User: How can a small helical protein grip a surface where exposed hydrophobic side chains lie beside a cluster of negative charges? The target is Dps, a bacterial DNA-binding protein.

Target sequence: MSDAVTQSLRQVVADTYALIGQTHVCHWNVRGPSFFSLHTAFEEQYTELFLAVDEIAERIRAKGALAPGGLSNLAKMAGIDEIAEDASAKDMVAHLVKSNEKLLDDLKVARDKAGEAGDSESEDIMIARIQVHEKTVWMLKSYLE

Starting 74-residue minibinder: GREERMARYRRAGRIFLRMAGHGDEAEIRAAFNDLKAAVQALPPSDVQPDDLELFQAIARSHLGLTDEEADLWN

Predicted starting complex, target first:
Amino acid sequence: MSDAVTQSLRQVVADTYALIGQTHVCHWNVRGPSFFSLHTAFEEQYTELFLAVDEIAERIRAKGALAPGGLSNLAKMAGIDEIAEDASAKDMVAHLVKSNEKLLDDLKVARDKAGEAGDSESEDIMIARIQVHEKTVWMLKSYLE
Amino acid sequence: GREERMARYRRAGRIFLRMAGHGDEAEIRAAFNDLKAAVQALPPSDVQPDDLELFQAIARSHLGLTDEEADLWN
Repeated sequence: MSDAVTQSLRQVVADTYALIGQTHVCHWNVRGPSFFSLHTAFEEQYTELFLAVDEIAERIRAKGALAPGGLSNLAKMAGIDEIAEDASAKDMVAHLVKSNEKLLDDLKVARDKAGEAGDSESEDIMIARIQVHEKTVWMLKSYLE
Repeated sequence: GREERMARYRRAGRIFLRMAGHGDEAEIRAAFNDLKAAVQALPPSDVQPDDLELFQAIARSHLGLTDEEADLWN
């Protein structure tokens, strides 16, 4: 069994990977008068998430543990719900708000566990991710207003 | 021409959205200024108001701009 910091990082990897998939399908399927801005925003978001999940997984490896993998396994680990393929743009954005907020909860757990363990490198990564996801939630909520 | 100006607008919008997520304030501001210039090079009929509303909301939140300062037509 990996230590508490590693387990929390593994949870973040699973959540982030699930969020990639959810944001990606929204990019494919979004319709309506906000198509350009949402289609573009979702692409920028899942692209950035893909790079971030790689960084987090490599941190797990640097700590001497194995990163989690497998599409089925990652989906079971993740706390991110799956959106309907025919969802409206408004429903896509609302879903991604909830999904980003769930990941924020797990990021904050990982930050706290890393801090408690004196693992400054893992803590710094989690702090940076929290800032990105808070900005994403703020931007997405502005669309819903 | 018109196609070139639309391509410039779309690229500026993409860069602004990227900087809003990952850039520092100076990078976000530079990208916003480029976006504003690209929008103002187009007739209003070529731009969807709903797209601009999202860009302006991001500018207000990430740069601390007033409604007037974030207005892409100002």

Model: It has to complement both chemistries. All structures and binding effects here come from computation, not experiment. On binder helix 1, Tyr9 and Arg10 lie against target Phe36, Leu17 covers target Thr40 and Ala41, and Arg14 and Arg18 pair with glutamates. On binder helix 3, Asp51 hydrogen-bonds to target Ser37, while Leu54, Ile58 and Ser61 meet target Tyr143, Met139 and Trp138, respectively.

User: Rate Ser61Val as a modification to this design's binding.

Model: Harmful, the prediction says. Valine touches target Trp138 just as serine does, so the hydrophobic branch finds no new partner. Binder Arg14 also stops packing against target Glu44. The start remains the working design.

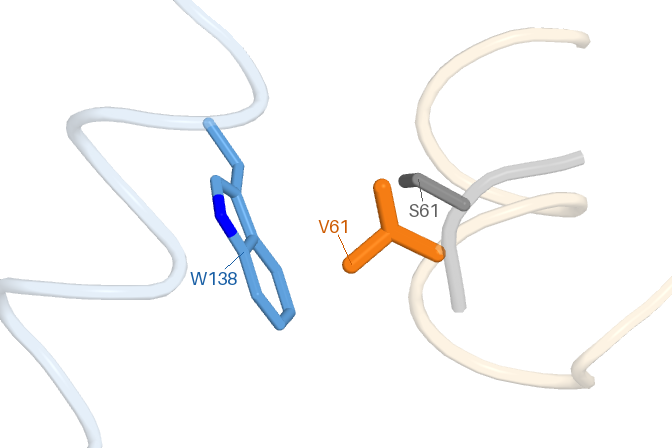
Ser61Val beside target Trp138, with the old side chain gray, the new one orange and target residues blue. These views use one predicted model apiece and draw its polar contacts as dashes; the discussion ignores those that don't recur across predictions.

User: Is the effect of Ile58Leu on affinity positive, negative or null?

Model: Strongly negative, as computed. Isoleucine rests on target Met139, whereas the leucine mutant has no reliable bound arrangement. The two are isomers, which suggests that shape matters here beyond hydrophobicity.

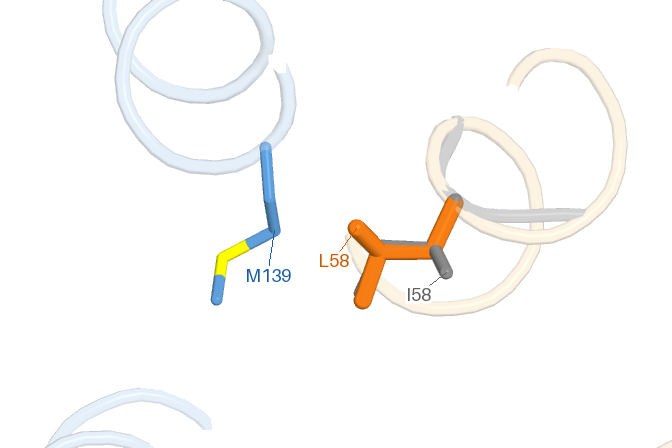
Ile58Leu laid onto the earlier design's pose, near target Met139.

User: If the working design acquires Leu17Tyr, which way would binding move?

Model: Downward, in the model. Tyrosine keeps target Ala41, gives up Thr40, reaches Glu44 and Met139, and hydrogen-bonds to Gln45. However, binder Arg14 loses its salt bridge to target Glu43, so accommodating the ring may cost more than it returns.

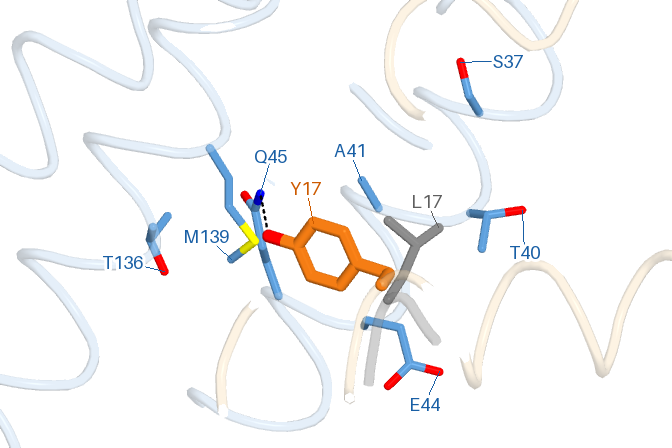
Leu17Tyr among target Thr40, Ala41, Glu44, Gln45 and Met139.

User: How does Gly13Ile rate?

Model: Very harmful, by prediction. This helix 1 glycine only grazes target Phe36, and with isoleucine the binder cannot be placed confidently. There may be too little room for a branched side chain.

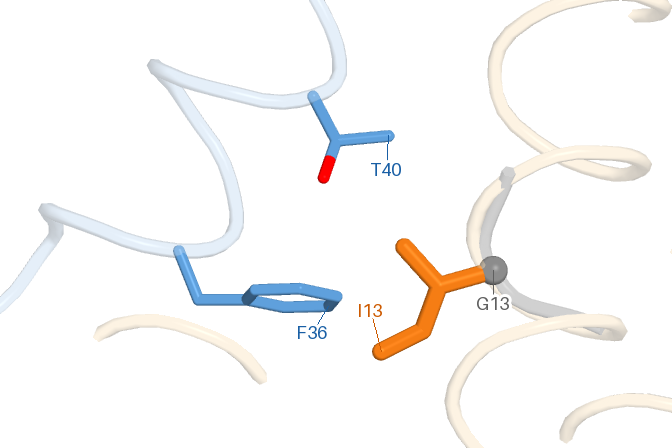
Gly13Ile beside target Phe36 and Thr40.

User: Is Leu17Ser with Asp50Tyr positive, negative or null?

Model: The predicted effect is strongly negative. Originally, binder Leu17 covers target Thr40 and Ala41, and Asp50 on helix 3 touches target Pro33. The mutant yields no dependable complex. Lost hydrophobic packing is plausible, but either substitution could be responsible.

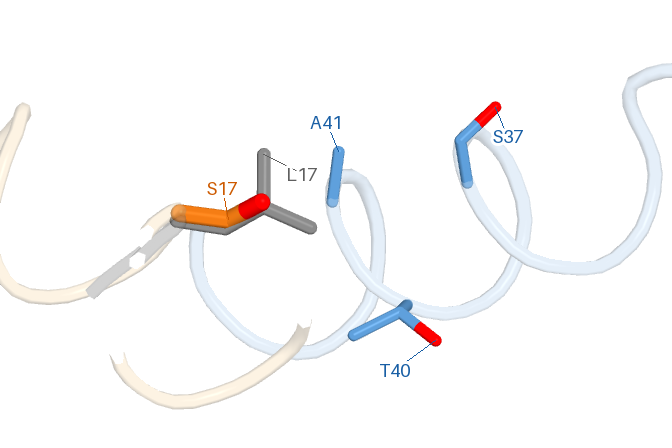
Leu17Ser laid onto the earlier design's pose, near target Ser37, Thr40 and Ala41.

User: Where would Ile58Met move binding?

Model: Far downward, as modelled. Isoleucine's contact with target Met139 gives way to an uncertain placement of the binder. Like leucine, flexible methionine is hydrophobic but apparently fits this space poorly.

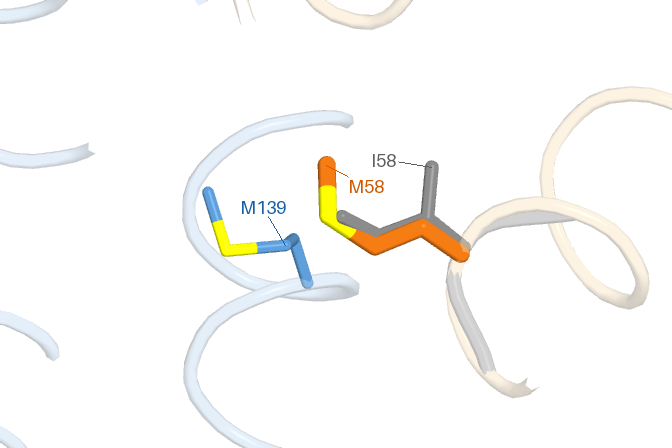
Ile58Met superimposed on the earlier design's pose, beside target Met139.

User: Rate Tyr9Met together with Gly21Leu.

Model: They are expected to be harmful. On helix 1, Tyr9 leans on target Phe36, and Gly21 just brushes target Val132 and Lys135. Without a trustworthy mutant structure, the effect of losing an aromatic ring cannot be separated from that of adding bulk.

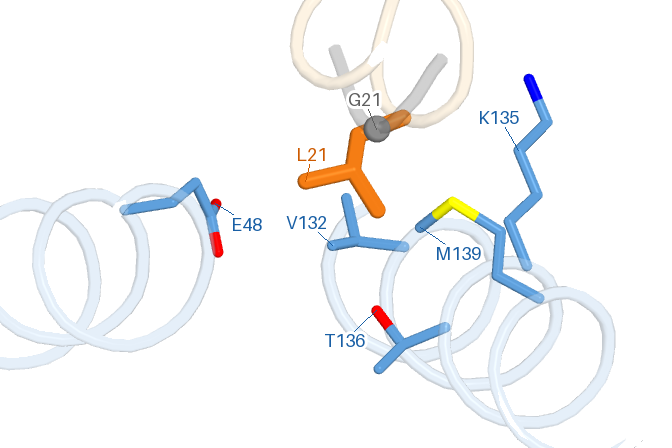
Gly21Leu among target Glu48, Val132, Lys135, Thr136 and Met139.

User: Is Arg14Asp positive, negative or null for affinity?

Model: Strongly negative, by calculation. Arginine packs against target Thr40 and Glu44 and forms salt bridges with Glu43 and Glu44. The mutant has no convincing pose, probably because a short, acidic side chain now faces those carboxylates.

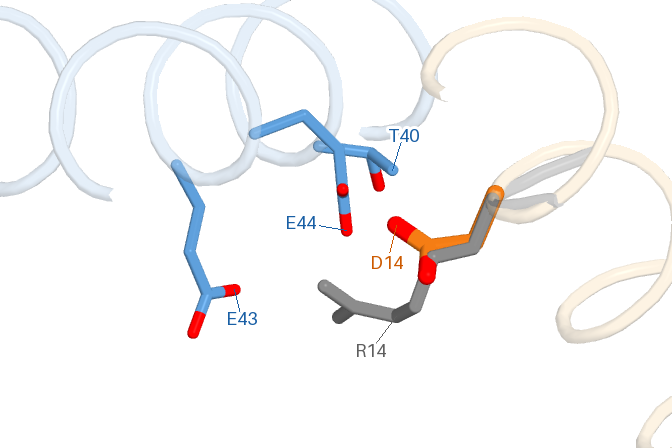
Arg14Asp laid onto the earlier design's pose, facing target Thr40, Glu43 and Glu44.

User: Suppose the working design acquires Gly21Ile and His22Ile. Which way does binding go?

Model: Far upward, in the prediction. Where glycine offers almost nothing, Ile21 packs against target Gln45, Glu48 and Thr136. Ile22 keeps histidine's contact with target Glu48 and adds Val132, and binder Ala57 gains target Ser142. The pair plausibly fills spare space, since even polar target residues offer carbon atoms to pack against. This mutant becomes the working design.

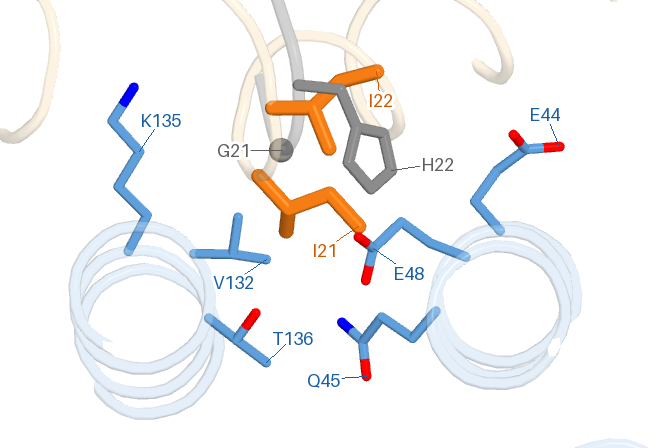
Gly21Ile and His22Ile with target Gln45, Glu48, Val132 and Thr136.

User: How would you rate Ile22Asn?

Model: About neutral, as computed. Asparagine scarcely reaches target Glu48 and Val132, both of which isoleucine contacts, so that packing seems dispensable. This points toward Ile21 as the source of the preceding gain, although removing histidine could contribute. The working design keeps Ile22.

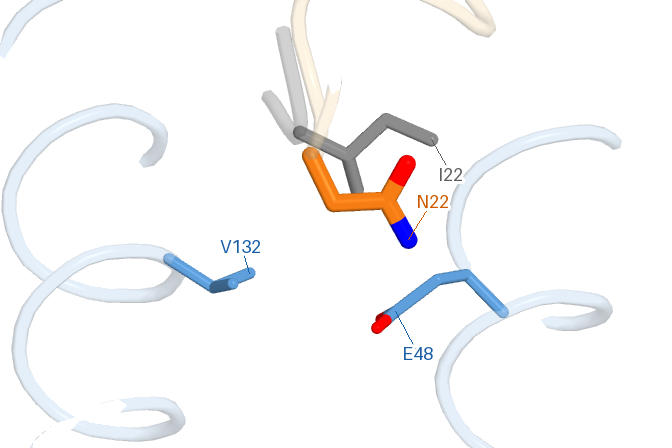
Ile22Asn beside target Glu48 and Val132.

User: Are Gln48Ile and Ala57Gln together positive, negative or null?

Model: Strongly negative, in the model. Binder loop position 48 only skims target Pro33 with either side chain, and position 57 on helix 3 still meets target Ser142. The contacts do not explain this drop.

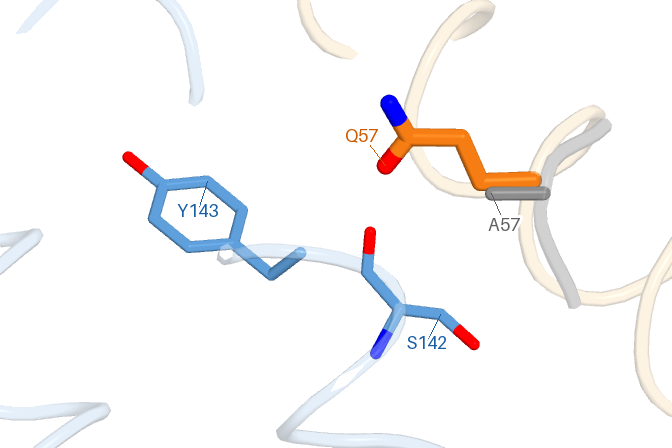
Ala57Gln beside target Ser142 and Tyr143.

User: Which direction would binding take with Asp51Glu and Ile58Trp?

Model: A steep fall is predicted. Asp51 nestles against target Ser34, Phe36 and Ser37, hydrogen-bonding to Ser37's backbone and side chain. The longer glutamate keeps Phe36 but bonds to Ser37 only through its own backbone. Trp58 retains target Met139 and adds Trp138. Disrupted hydrogen bonds may outweigh that extra packing, though neither substitution is isolated.

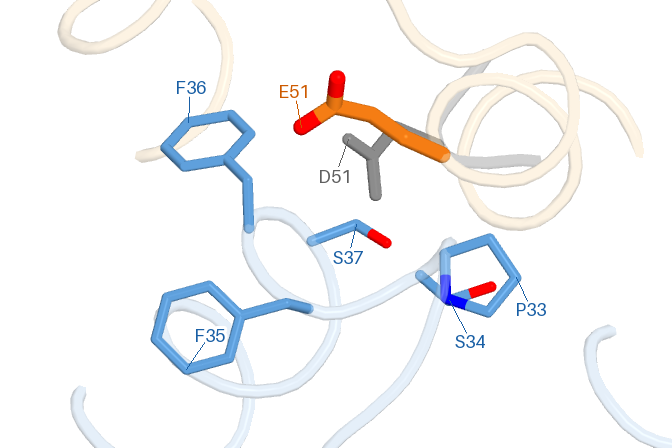
Asp51Glu alongside target Pro33, Ser34, Phe35, Phe36 and Ser37.

User: Rate Arg14Ile.

Model: Very harmful to predicted binding. Isoleucine still touches target Thr40, but loses the packing against Glu44 and the salt bridges to Glu43 and Glu44. Hydrophobic contact apparently cannot replace arginine's reach and charge.

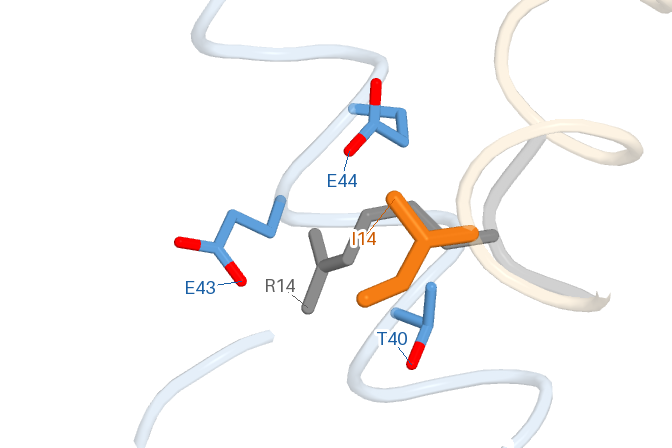
Arg14Ile facing target Thr40, Glu43 and Glu44.

User: Is Arg14Glu with Ser61Ala positive, negative or null?

Model: Strongly negative, as modelled. Binder Glu14 retains packing against target Thr40 and Glu44, but replaces the salt bridges with a like charge near Glu44. Ala61 still touches target Trp138. Losing arginine is the likelier cause, given the other substitutions at position 14.

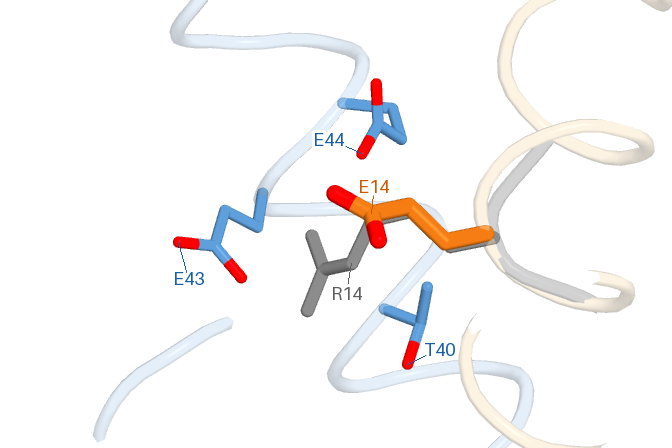
Arg14Glu near target Thr40, Glu43 and Glu44.

User: If the working design takes Ile21Tyr and Ile22Gln, where does binding go?

Model: Far downward, by prediction. Tyr21 keeps target Gln45 and Glu48, hydrogen-bonds to Gln45 and trades Thr136 for Val132. Gln22 has no lasting contact, and binder Gly23 loses a backbone hydrogen bond to target Lys135. Since position 22 tolerates asparagine, the bulky tyrosine is the stronger suspect.

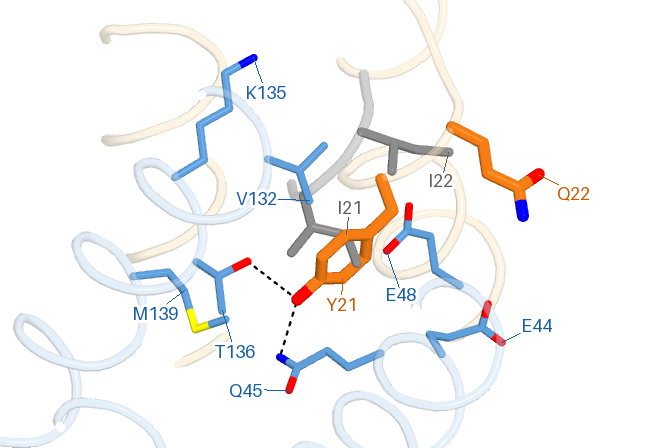
Ile21Tyr and Ile22Gln among target Gln45, Glu48, Val132, Lys135 and Thr136.

User: How do Arg18Lys and Ile58Ser rate together?

Model: They are expected to be very harmful. Lysine stays against target Glu44 but loses the salt bridge despite keeping the charge. Serine hardly reaches target Met139, which isoleucine contacts. Either substitution could account for the decline.

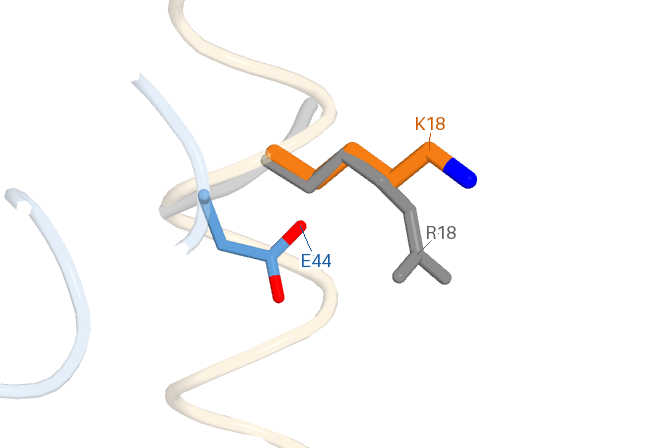
Arg18Lys beside target Glu44.

User: Is Ile58Gly positive, negative or null?

Model: Positive, as computed. Glycine gives up nearly all contact with target Met139, but other contacts shift. Binder Gln48 now packs against target Pro33, binder Asp50 makes a backbone hydrogen bond to target Ser34, and binder Ile21 exchanges target Thr136 for Glu44. Binder Leu17 and Ile22 lose some packing. Removing the side chain may let the helices settle differently, in a way that even serine might hinder. Gly58 joins the working design.

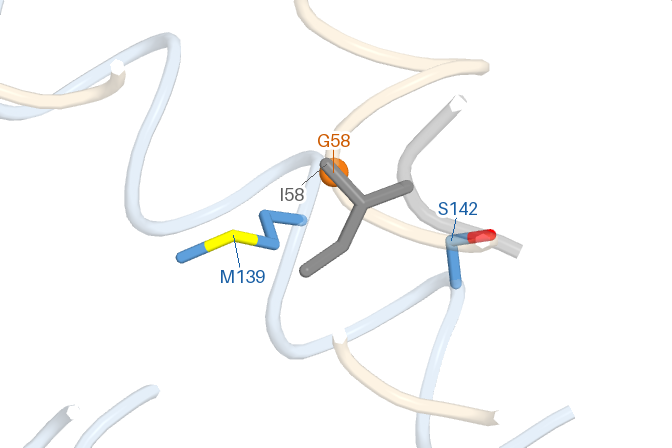
Ile58Gly near target Met139 and Ser142.

User: Which way would Leu54Lys move binding?

Model: Sharply downward, in the model. Leucine sits among target Ser37, Leu38, Met139 and Tyr143, while the lysine mutant finds no credible placement. Burying a charge in this largely hydrophobic patch is probably costly.

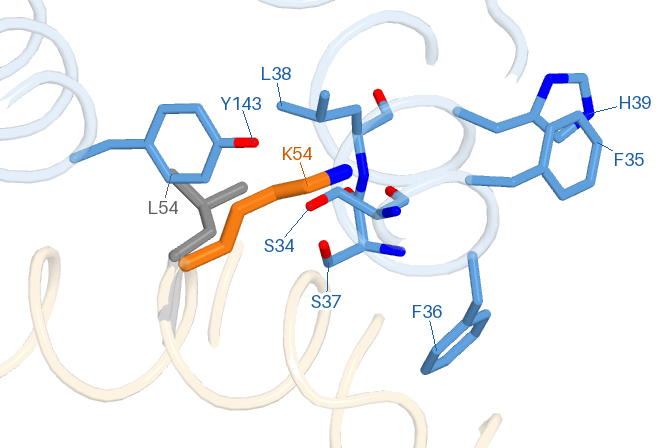
Leu54Lys laid onto the earlier design's pose, near target Phe35, Ser37, Leu38 and Tyr143.

User: Rate Tyr9Trp combined with Arg18Gly.

Model: Harmful, by prediction. Tryptophan preserves tyrosine's contact with target Phe36, but glycine loses the salt bridge and most contact with target Glu44. Binder Leu54 also slips off target Leu38. The missing charge pair may matter, as may glycine's weak helix preference, but tryptophan's share is unknown.

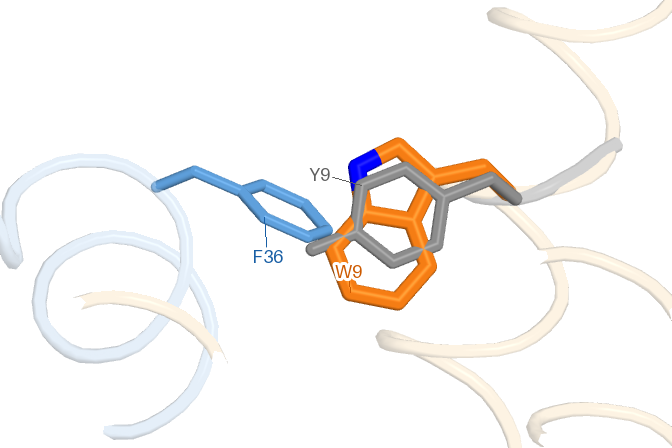
Tyr9Trp against target Phe36.

User: Which design ranks highest, and what does this target want?

Model: The design carrying Gly21Ile, His22Ile and Ile58Gly ranks highest, with a confidently modelled interface and far better predicted binding than the start.

Its sequence is: GREERMARYRRAGRIFLRMAIIGDEAEIRAAFNDLKAAVQALPPSDVQPDDLELFQAGARSHLGLTDEEADLWN

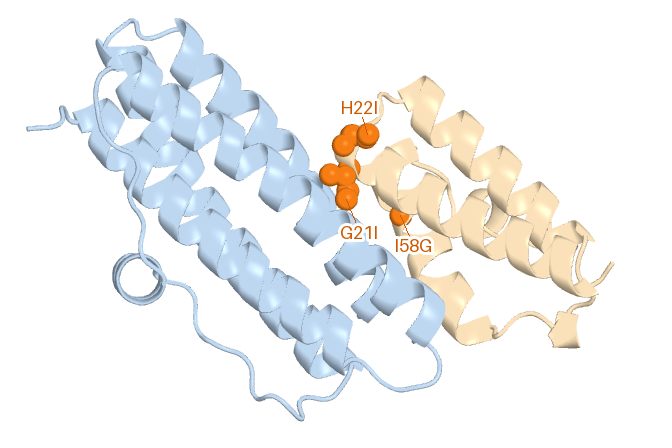
The whole final complex, with the target pale blue, the binder pale orange and side chains that differ from the start as orange spheres.

On binder helix 1, the predictions favor a long, positive side chain at position 14, where arginine pairs with target Glu43 and Glu44. They also favor aliphatic packing from Leu17 against target Thr40 and Ala41, and from Ile21 against target Glu44, Gln45 and Glu48. Binder Arg18 and Tyr9 seem worth keeping, though the evidence comes only from paired substitutions. Glycine suits position 13, while position 22 accepts either isoleucine or asparagine.

On helix 3, they favor the short Asp51 for hydrogen bonds around target Phe36 and Ser37, and hydrophobic Leu54 against target Leu38, Met139 and Tyr143. The neighboring binder positions fare best with small residues: Ala57, Gly58 and Ser61.

They disfavor acidic or hydrophobic replacements for binder Arg14, lysine at 54, tyrosine at 17 and probably 21, and leucine or methionine at 58. On this surface, extra contacts from a larger side chain seem to help little when existing salt bridges or hydrogen bonds are lost in exchange.